The target is a MarR family DNA-binding transcriptional regulator from Cytophagales.

Target sequence: MEMQLVNEYHRLIKNLHMTDGYIFNYFGQKLAPFDLSVQQYITLRRLSEVYPSSLTAGELKEKMTDVNSDMTRLTDRLVAKNLIVREVDPQNRRRVNLRLTEESYRFVETVAIEFKNFESIVSHLTDDEVRTMNTLLEKIRNR

Starting minibinder sequence: MEEYLKEYVEFIRKYLPKYYDDFMRKLEANGGLNVSSFVNALEEALRDVDIDDDDARELFESQLSFFRMIRAIMQQ

Modelled complex:
Amino acid sequence: MEMQLVNEYHRLIKNLHMTDGYIFNYFGQKLAPFDLSVQQYITLRRLSEVYPSSLTAGELKEKMTDVNSDMTRLTDRLVAKNLIVREVDPQNRRRVNLRLTEESYRFVETVAIEFKNFESIVSHLTDDEVRTMNTLLEKIRNR
Amino acid sequence: MEEYLKEYVEFIRKYLPKYYDDFMRKLEANGGLNVSSFVNALEEALRDVDIDDDDARELFESQLSFFRMIRAIMQQ
């Protein structure tokens, strides 16, 4: 009994991790035709929310949920693709602003159409199942 | 634990097919289907991920971080 109970808690932790990987791959597959990684797209979406304004790398990192993301590498890749521009703040040399180009803004809006109904990945769950899962996941995180 | 590792092997086969054969060779060379060998194989596979394959790198890093934690807990 004790071994079986421990195994089910271990299964839960594993299943959460596996499910996160499944969801990540699902979005990666939908983004592949646009030559975007998942993290690149999330970055572009955060910038599109403030377009035509800009964000610093620090502000952008705060809007990202993945604390392990390498923002420098990620933004360097996007600059190399001509999807964002990097500008030094004339009033503060340490402050670098990141902004979409107008072309990139329109491109991001086009890509966003593919995610219009992204909740479809879980639409086979009932409303009650979704509410229960949200409650339990928040409980795990002490919410 | 062997059953849990098989599910991650299947994940790699299905979602990281470009790297699957190399990963399996590394896993066998490191001692087969156990947590320590899996961690070592993931470390090796991560070094061989194409430099511009960010999604594959992220998936391998996620598994590596997870199983490093599991290994530490199991070995105490």
């Amino acid at each position: 009994m004790e071994m079986q109970l421990v195994n089910e808690y271990h299964r839960l932790i594993k299943n959460l991790h596996m499910t996160d990987g499944y969801i990540f791959n699902y979005f990666g597959q939908k983004l592949a035709p646009f030559d975007l990684s998942v993290q690149q797209y999330i970055t572009l979406r955060r910038l599109s929310e403030v377009y035509p304004s800009s964000l610093t790398a620090g502000e952008l990192k705060e809007k990202m949920t993945d604390v392990n993301s390498d923002m420098t590498r990620l933004t360097d890749r996007l600059v190399a693709k001509n999807l964002i521009v990097r500008e030094v703040d004339p009033q503060n040399r340490r402050r670098v602003n990141l902004r979409l180009t107008e072309e990139s803004y329109r491109f991001v809006e086009t890509v966003a159409i593919e995610f219009k109904n992204f909740e479809s990945i879980v639409s086979h769950l009932t409303d009650d199942e979704v509410r229960t899962m949200n409650t339990l996941l928040e409980k795990i995180r002490n919410r | 634990m062997e059953e849990y590792l098989k599910e991650y092997v299947e994940f790699i086969r299905k979602y990281l097919p470009k790297y699957y054969d190399d990963f399996m060779r590394k896993l066998e060379a490191n001692g087969g289907l156990n947590v320590s060998s899996f961690v070592n194989a993931l470390e090796e596979a991560l070094r061989d991920v194409d430099i511009d394959d960010d999604d594959a790198r992220e998936l391998f890093e996620s598994q590596l971080s997870f199983f490093r934690m599991i290994r530490a807990i199991m070995q105490q």

All structures and mutation effects described here are computed predictions, not measurements.

Step 1 makes the mutation D54W in helix 4 of the binder, and predicted binding is far weaker. In the starting design, D54 forms salt bridges with the target's R73 and R77. Tryptophan removes the negative charge and puts a bulky ring beside both arginines. The variant cannot be placed reliably on the target, so either effect could be responsible. The starting sequence remains the working design.

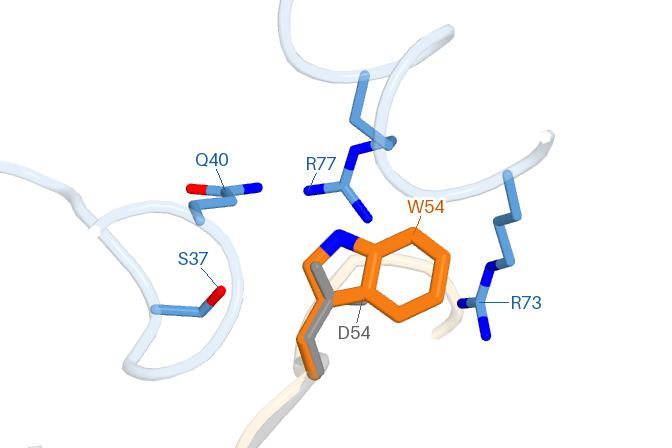
D54W is overlaid on the earlier pose near target S37, Q40, R73 and R77, with the old side chain gray, the new one orange and target residues blue. Only one of the repeated predictions is pictured each time, with dashes for its possible hydrogen bonds; a bond that most other predictions lack is treated as absent in the text.

Step 2 pairs Y8W in helix 1 with F66H in helix 4, giving a much poorer predicted binder. Y8 lies against the target's K14, H17 and M18 and hydrogen bonds to H17, while F66 covers target I13, K14 and H17. Both replacements are aromatic, but their shapes and polar groups differ from the originals. No dependable binding mode emerges, and the two effects cannot be separated.

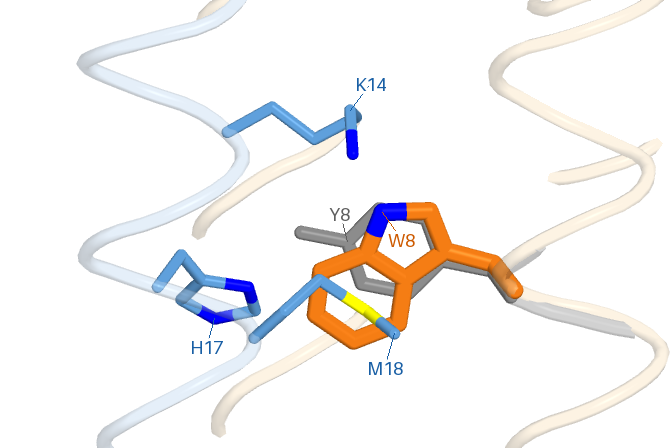
Y8W is overlaid on the earlier pose beside target K14, H17 and M18.

With Y8Q and F66S in step 3, the modelled interface deteriorates sharply. The two rings that shared the target's K14 and H17 give way to smaller polar side chains, and the binder's placement becomes uncertain. Lost nonpolar packing along this target helix is a likely cause.

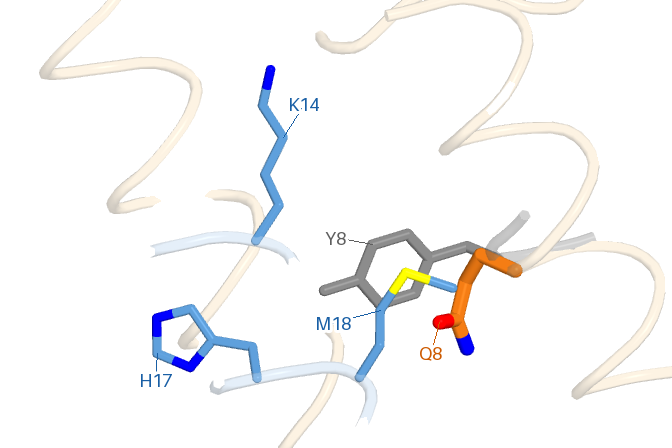
Y8Q is shown with target K14, H17 and M18.

Step 4 tries D54A, and the design is much less likely to bind, by the model. Alanine adds no bulk, yet the binder again has no well-defined position. This suggests that losing the carboxylate, which paired with the target's R73 and R77, is costly even without crowding.

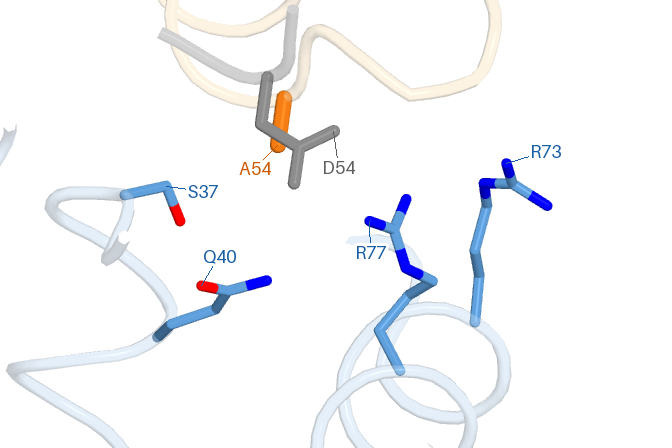
D54A is shown with target S37, Q40, R73 and R77.

Step 5 introduces Y4Q near the start of helix 1, and predicted binding is much weaker. Y4 rests on the target's H10 and K14, where a flat ring can cover the histidine and the hydrocarbon stretch of the lysine. Glutamine probably offers too little of that surface, though the resulting complex is too uncertain to inspect.

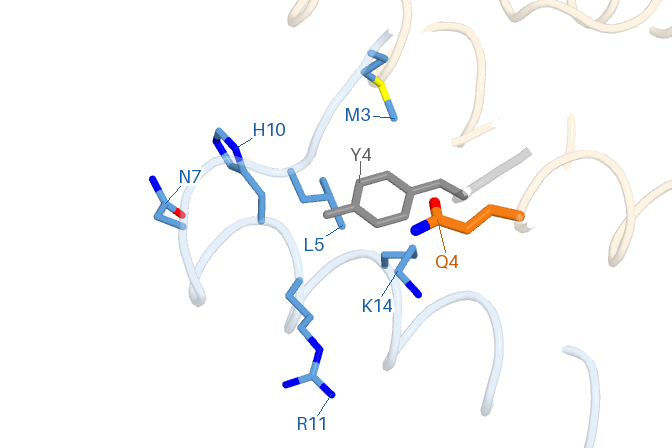
Y4Q is shown among target residues including H10, R11 and K14.

Step 6 combines Y4W with D54L and yields a poorer predicted binder. W4 keeps contact with the target's K14 but not H10. L54 sits against target S37 and Q40 without the salt bridges to R73 and R77, and the binder's D52 loses its backbone hydrogen bond to R77. The missing charge is a plausible cause, although this pair alone cannot establish it.

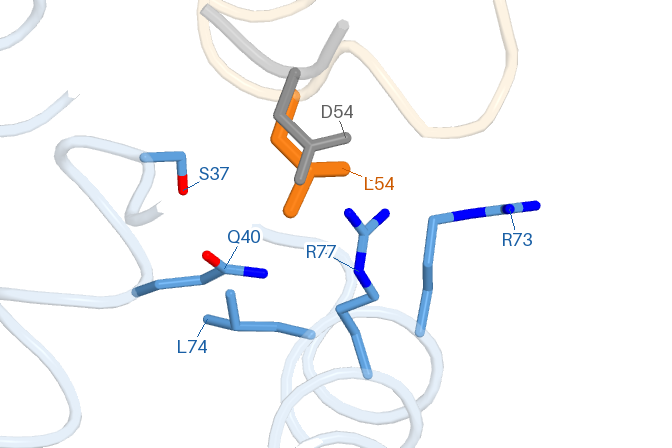
D54L is shown with target S37, Q40, R73, L74 and R77.

In step 7, E7V and D54Y together make the modelled interface deteriorate severely. E7, in helix 1, forms a salt bridge with the target's K14, so this pair removes acidic partners from both that lysine and the target's R73 and R77. Neither valine nor tyrosine can replace the charge, and no reliable complex is predicted.

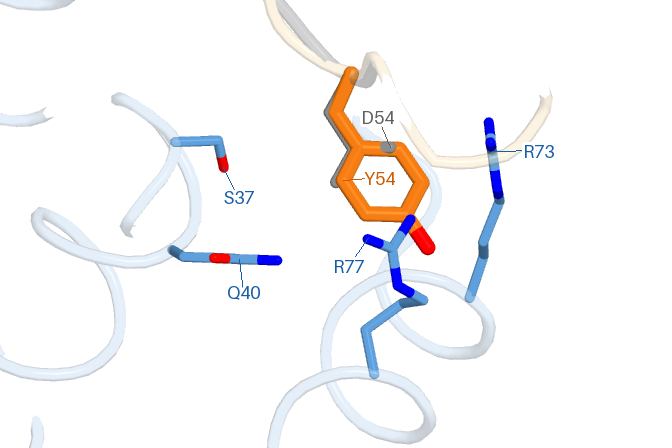
D54Y is overlaid on the earlier pose near target S37, Q40, R73 and R77.

Step 8 brings Y8I and D54L, and the model rates the design far less likely to bind. Isoleucine lacks the ring and hydroxyl that Y8 presents to the target's H17, and leucine cannot form salt bridges with the arginines. The new contacts cannot be read with confidence. The working design is still the starting sequence.

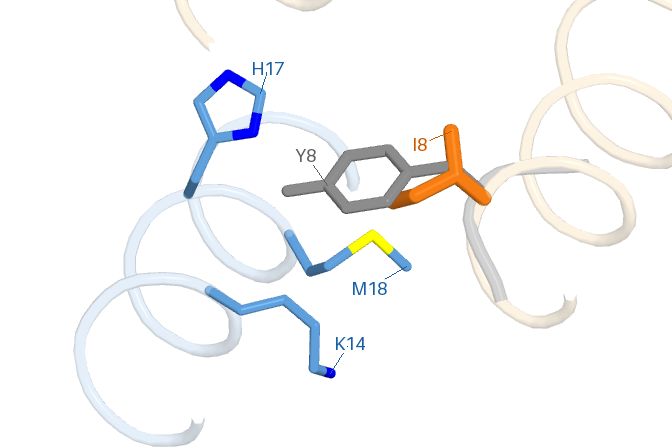
Y8I is overlaid on the earlier pose beside target K14, H17 and M18.

Step 9 joins D21E in helix 2 with E58Y in helix 4, and the result is a better predicted binder. E58 lies against the target's F24 but also close to its negatively charged D66. Y58 keeps the F24 contact and removes the like-charge pairing, which may outweigh the loss of the backbone hydrogen bond from binder D52 to target R77. Binder position 21 has no consistent target contact in either form, but its share is not tested separately. Both mutations enter the working design.

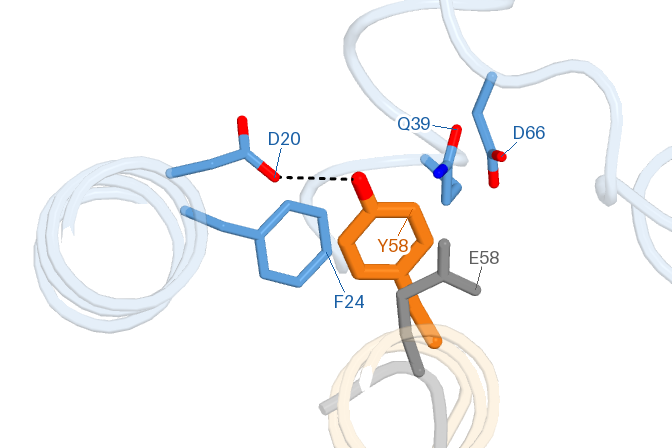
E58Y is shown with target D20, F24, Q39 and D66.

Step 10 applies D54W and Y58N, and predicted binding is far weaker. In the updated working design, D54 hydrogen bonds to the target's S37 and Q40. W54 exchanges those bonds for packing against target Q40, R73 and L74, while N58 still touches F24 with a smaller surface. The binder's I51 also replaces its R57 in packing against R73. The new contacts apparently do not make up for what is removed.

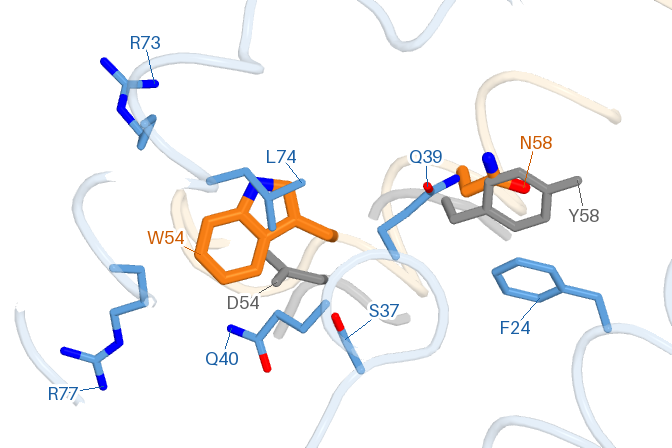
D54W and Y58N are shown with target residues including F24, Q40, R73 and L74.

Step 11 makes D54N alone, producing a much poorer predicted binder. Asparagine is nearly the same shape as aspartate, yet it loses the hydrogen bonds to the target's S37 and Q40 and only grazes L74. The binder's R57 also stops packing against target R73. This is the clearest sign that position 54 depends on its charged group as well as any fit in size.

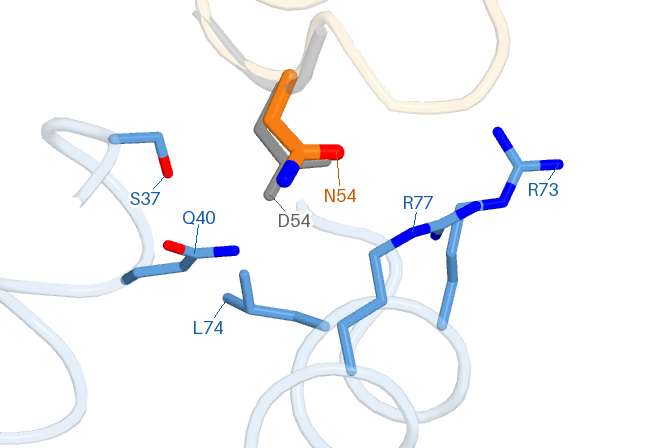
D54N is shown with target S37, Q40, R73, L74 and R77.

In step 12, Y4W is made by itself, and the modelled interface improves. Y4 in the working design reaches only the target's K14, whereas the larger indole spans H10 and K14, which plausibly explains the gain. Elsewhere, binder F66 gains target K14 and loses I13, and binder D54 loses its packing against S37 and its hydrogen bond to Q40. Y4W is carried forward. The result points to D54L as the liability in step 6, although the background has since changed.

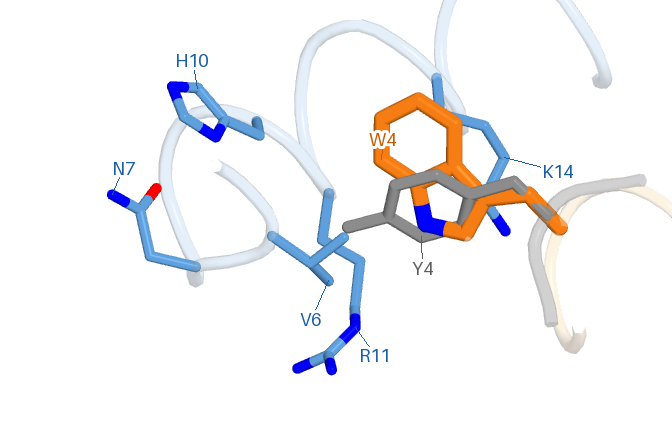
Y4W is shown with target V6, N7, H10, R11 and K14.

Step 13 changes two neighbours with E7D and Y8H, leaving the design much less likely to bind, by the model. D7 preserves the salt bridge to the target's K14. H8 still meets target K14 and M18 but loses both the packing and the hydrogen bond with H17, while binder Y15 picks up target Y22. The lost H17 contact is the likelier cause, though the shorter acid may contribute.

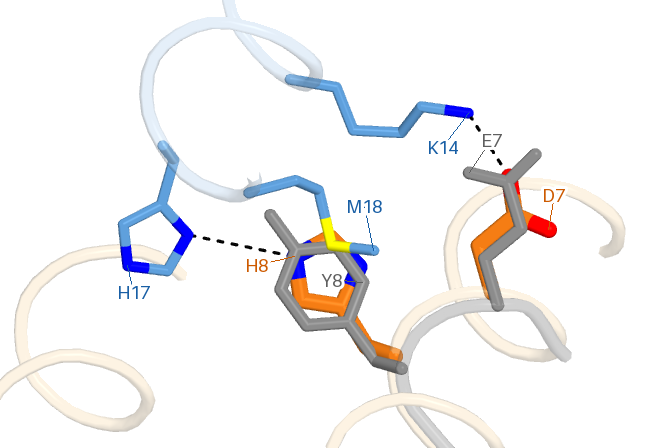
E7D and Y8H are shown with target K14, H17 and M18.

Step 14 places F11L in helix 1, and predicted binding is about the same. F11 covers the target's M18 and G21, while leucine retains only M18, and binder Y15 gains a contact with target Y22. A smaller hydrophobic side chain seems to be tolerated here, but the working design keeps F11.

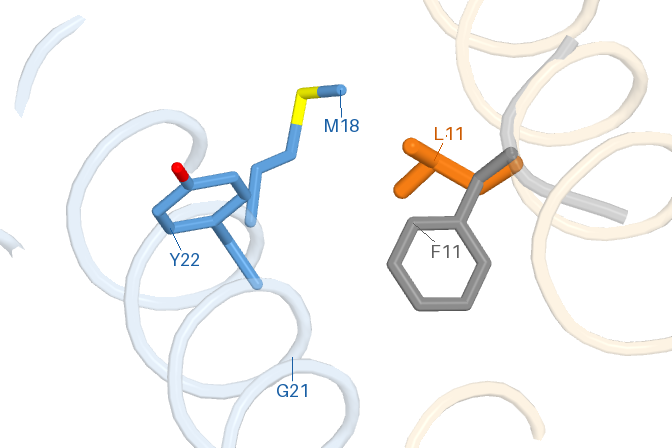
F11L is shown with target M18, G21 and Y22.

With D55N and S65R in step 15, both in helix 4, predicted binding is stronger. Like the aspartate, N55 lies against the target's F24 and S37 and hydrogen bonds to the backbone of V38, though it no longer packs against V38. Binder D54 regains its packing against S37, and binder position 65 has no stable target contact before or after. A neutral amide may be easier to bury beside F24, but the contacts do not clearly explain the gain or assign it to either mutation. Both join the working design.

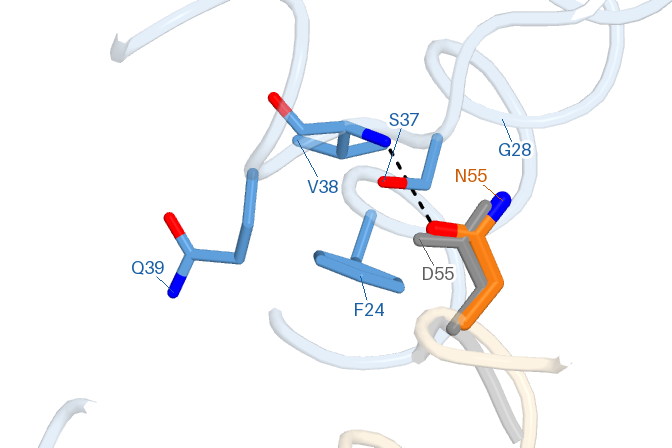
D55N is shown with target F24, G28, S37, V38 and Q39.

Step 16 combines F11M with F66R, and the modelled interface deteriorates greatly. The rings being replaced sit on the target's M18 and G21 and on its K14 and H17, respectively, and the variant has no trustworthy placement. Since position 11 tolerates leucine, suspicion falls on R66, which would bring a positive charge next to K14, but it is not tested alone.

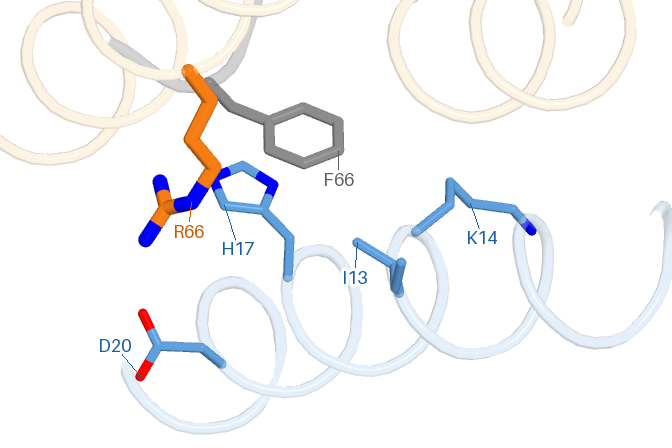
F66R is overlaid on the earlier pose near target I13, K14, H17 and D20.

Step 17 introduces S62F in helix 4, giving an about equally good predicted binder. S62 hydrogen bonds to the target's H17 through both backbone and side chain. F62 keeps the backbone bond and trades the other for packing against target H17, D20 and G21. Binder Y15 gains target Y22, while binder F66 loses K14. These changes may roughly cancel, and the working design keeps S62.

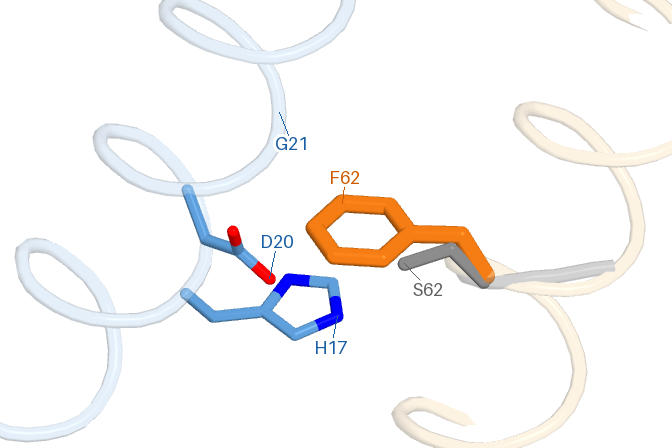
S62F is shown with target H17, D20 and G21.

The best design overall is the working design from step 15. It carries Y4W, D21E, D55N, E58Y and S65R, has a confidently modelled interface, and is a far better predicted binder than the start.

Final sequence: MEEWLKEYVEFIRKYLPKYYEDFMRKLEANGGLNVSSFVNALEEALRDVDIDDDNARYLFESQLRFFRMIRAIMQQ

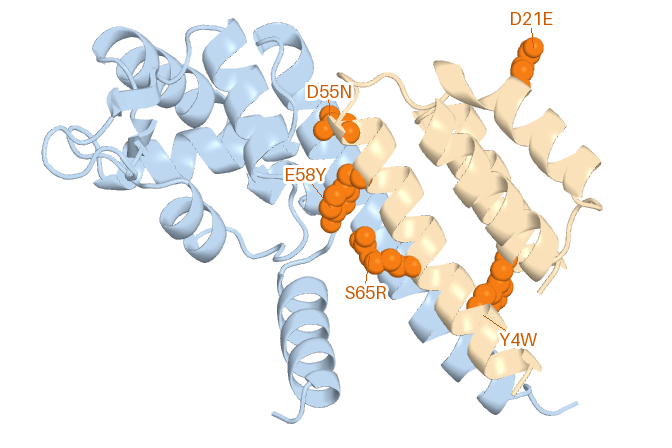
The final complex is shown with the target pale blue, the binder pale orange and the side chains that differ from the start as orange spheres.

Against this target, the predictions favor aromatic side chains along the helix that bears H10, K14, H17 and M18. On the binder, that means tryptophan at position 4, tyrosine at 8 with its hydrogen bond to H17, and phenylalanine at 66, supported by an acid at 7 that pairs with K14. The evidence for positions 7, 8 and 66 comes only from paired mutations. There is more freedom at 11, which accepts phenylalanine or leucine, and at 62, which accepts serine or phenylalanine.

Near the target's S37 and R73, the predictions favor aspartate at binder position 54, which in the final design hydrogen bonds to the serine and forms a salt bridge with the arginine. Around the target's F24 they favor designs with neutral N55 and Y58 alongside L59, although each of those two mutations arrives with a partner away from the interface. The changes to avoid are replacing binder D54, even with asparagine, exchanging the rings at 4, 8 and 66 for small polar or charged groups, and probably placing an acid close to the target's D66.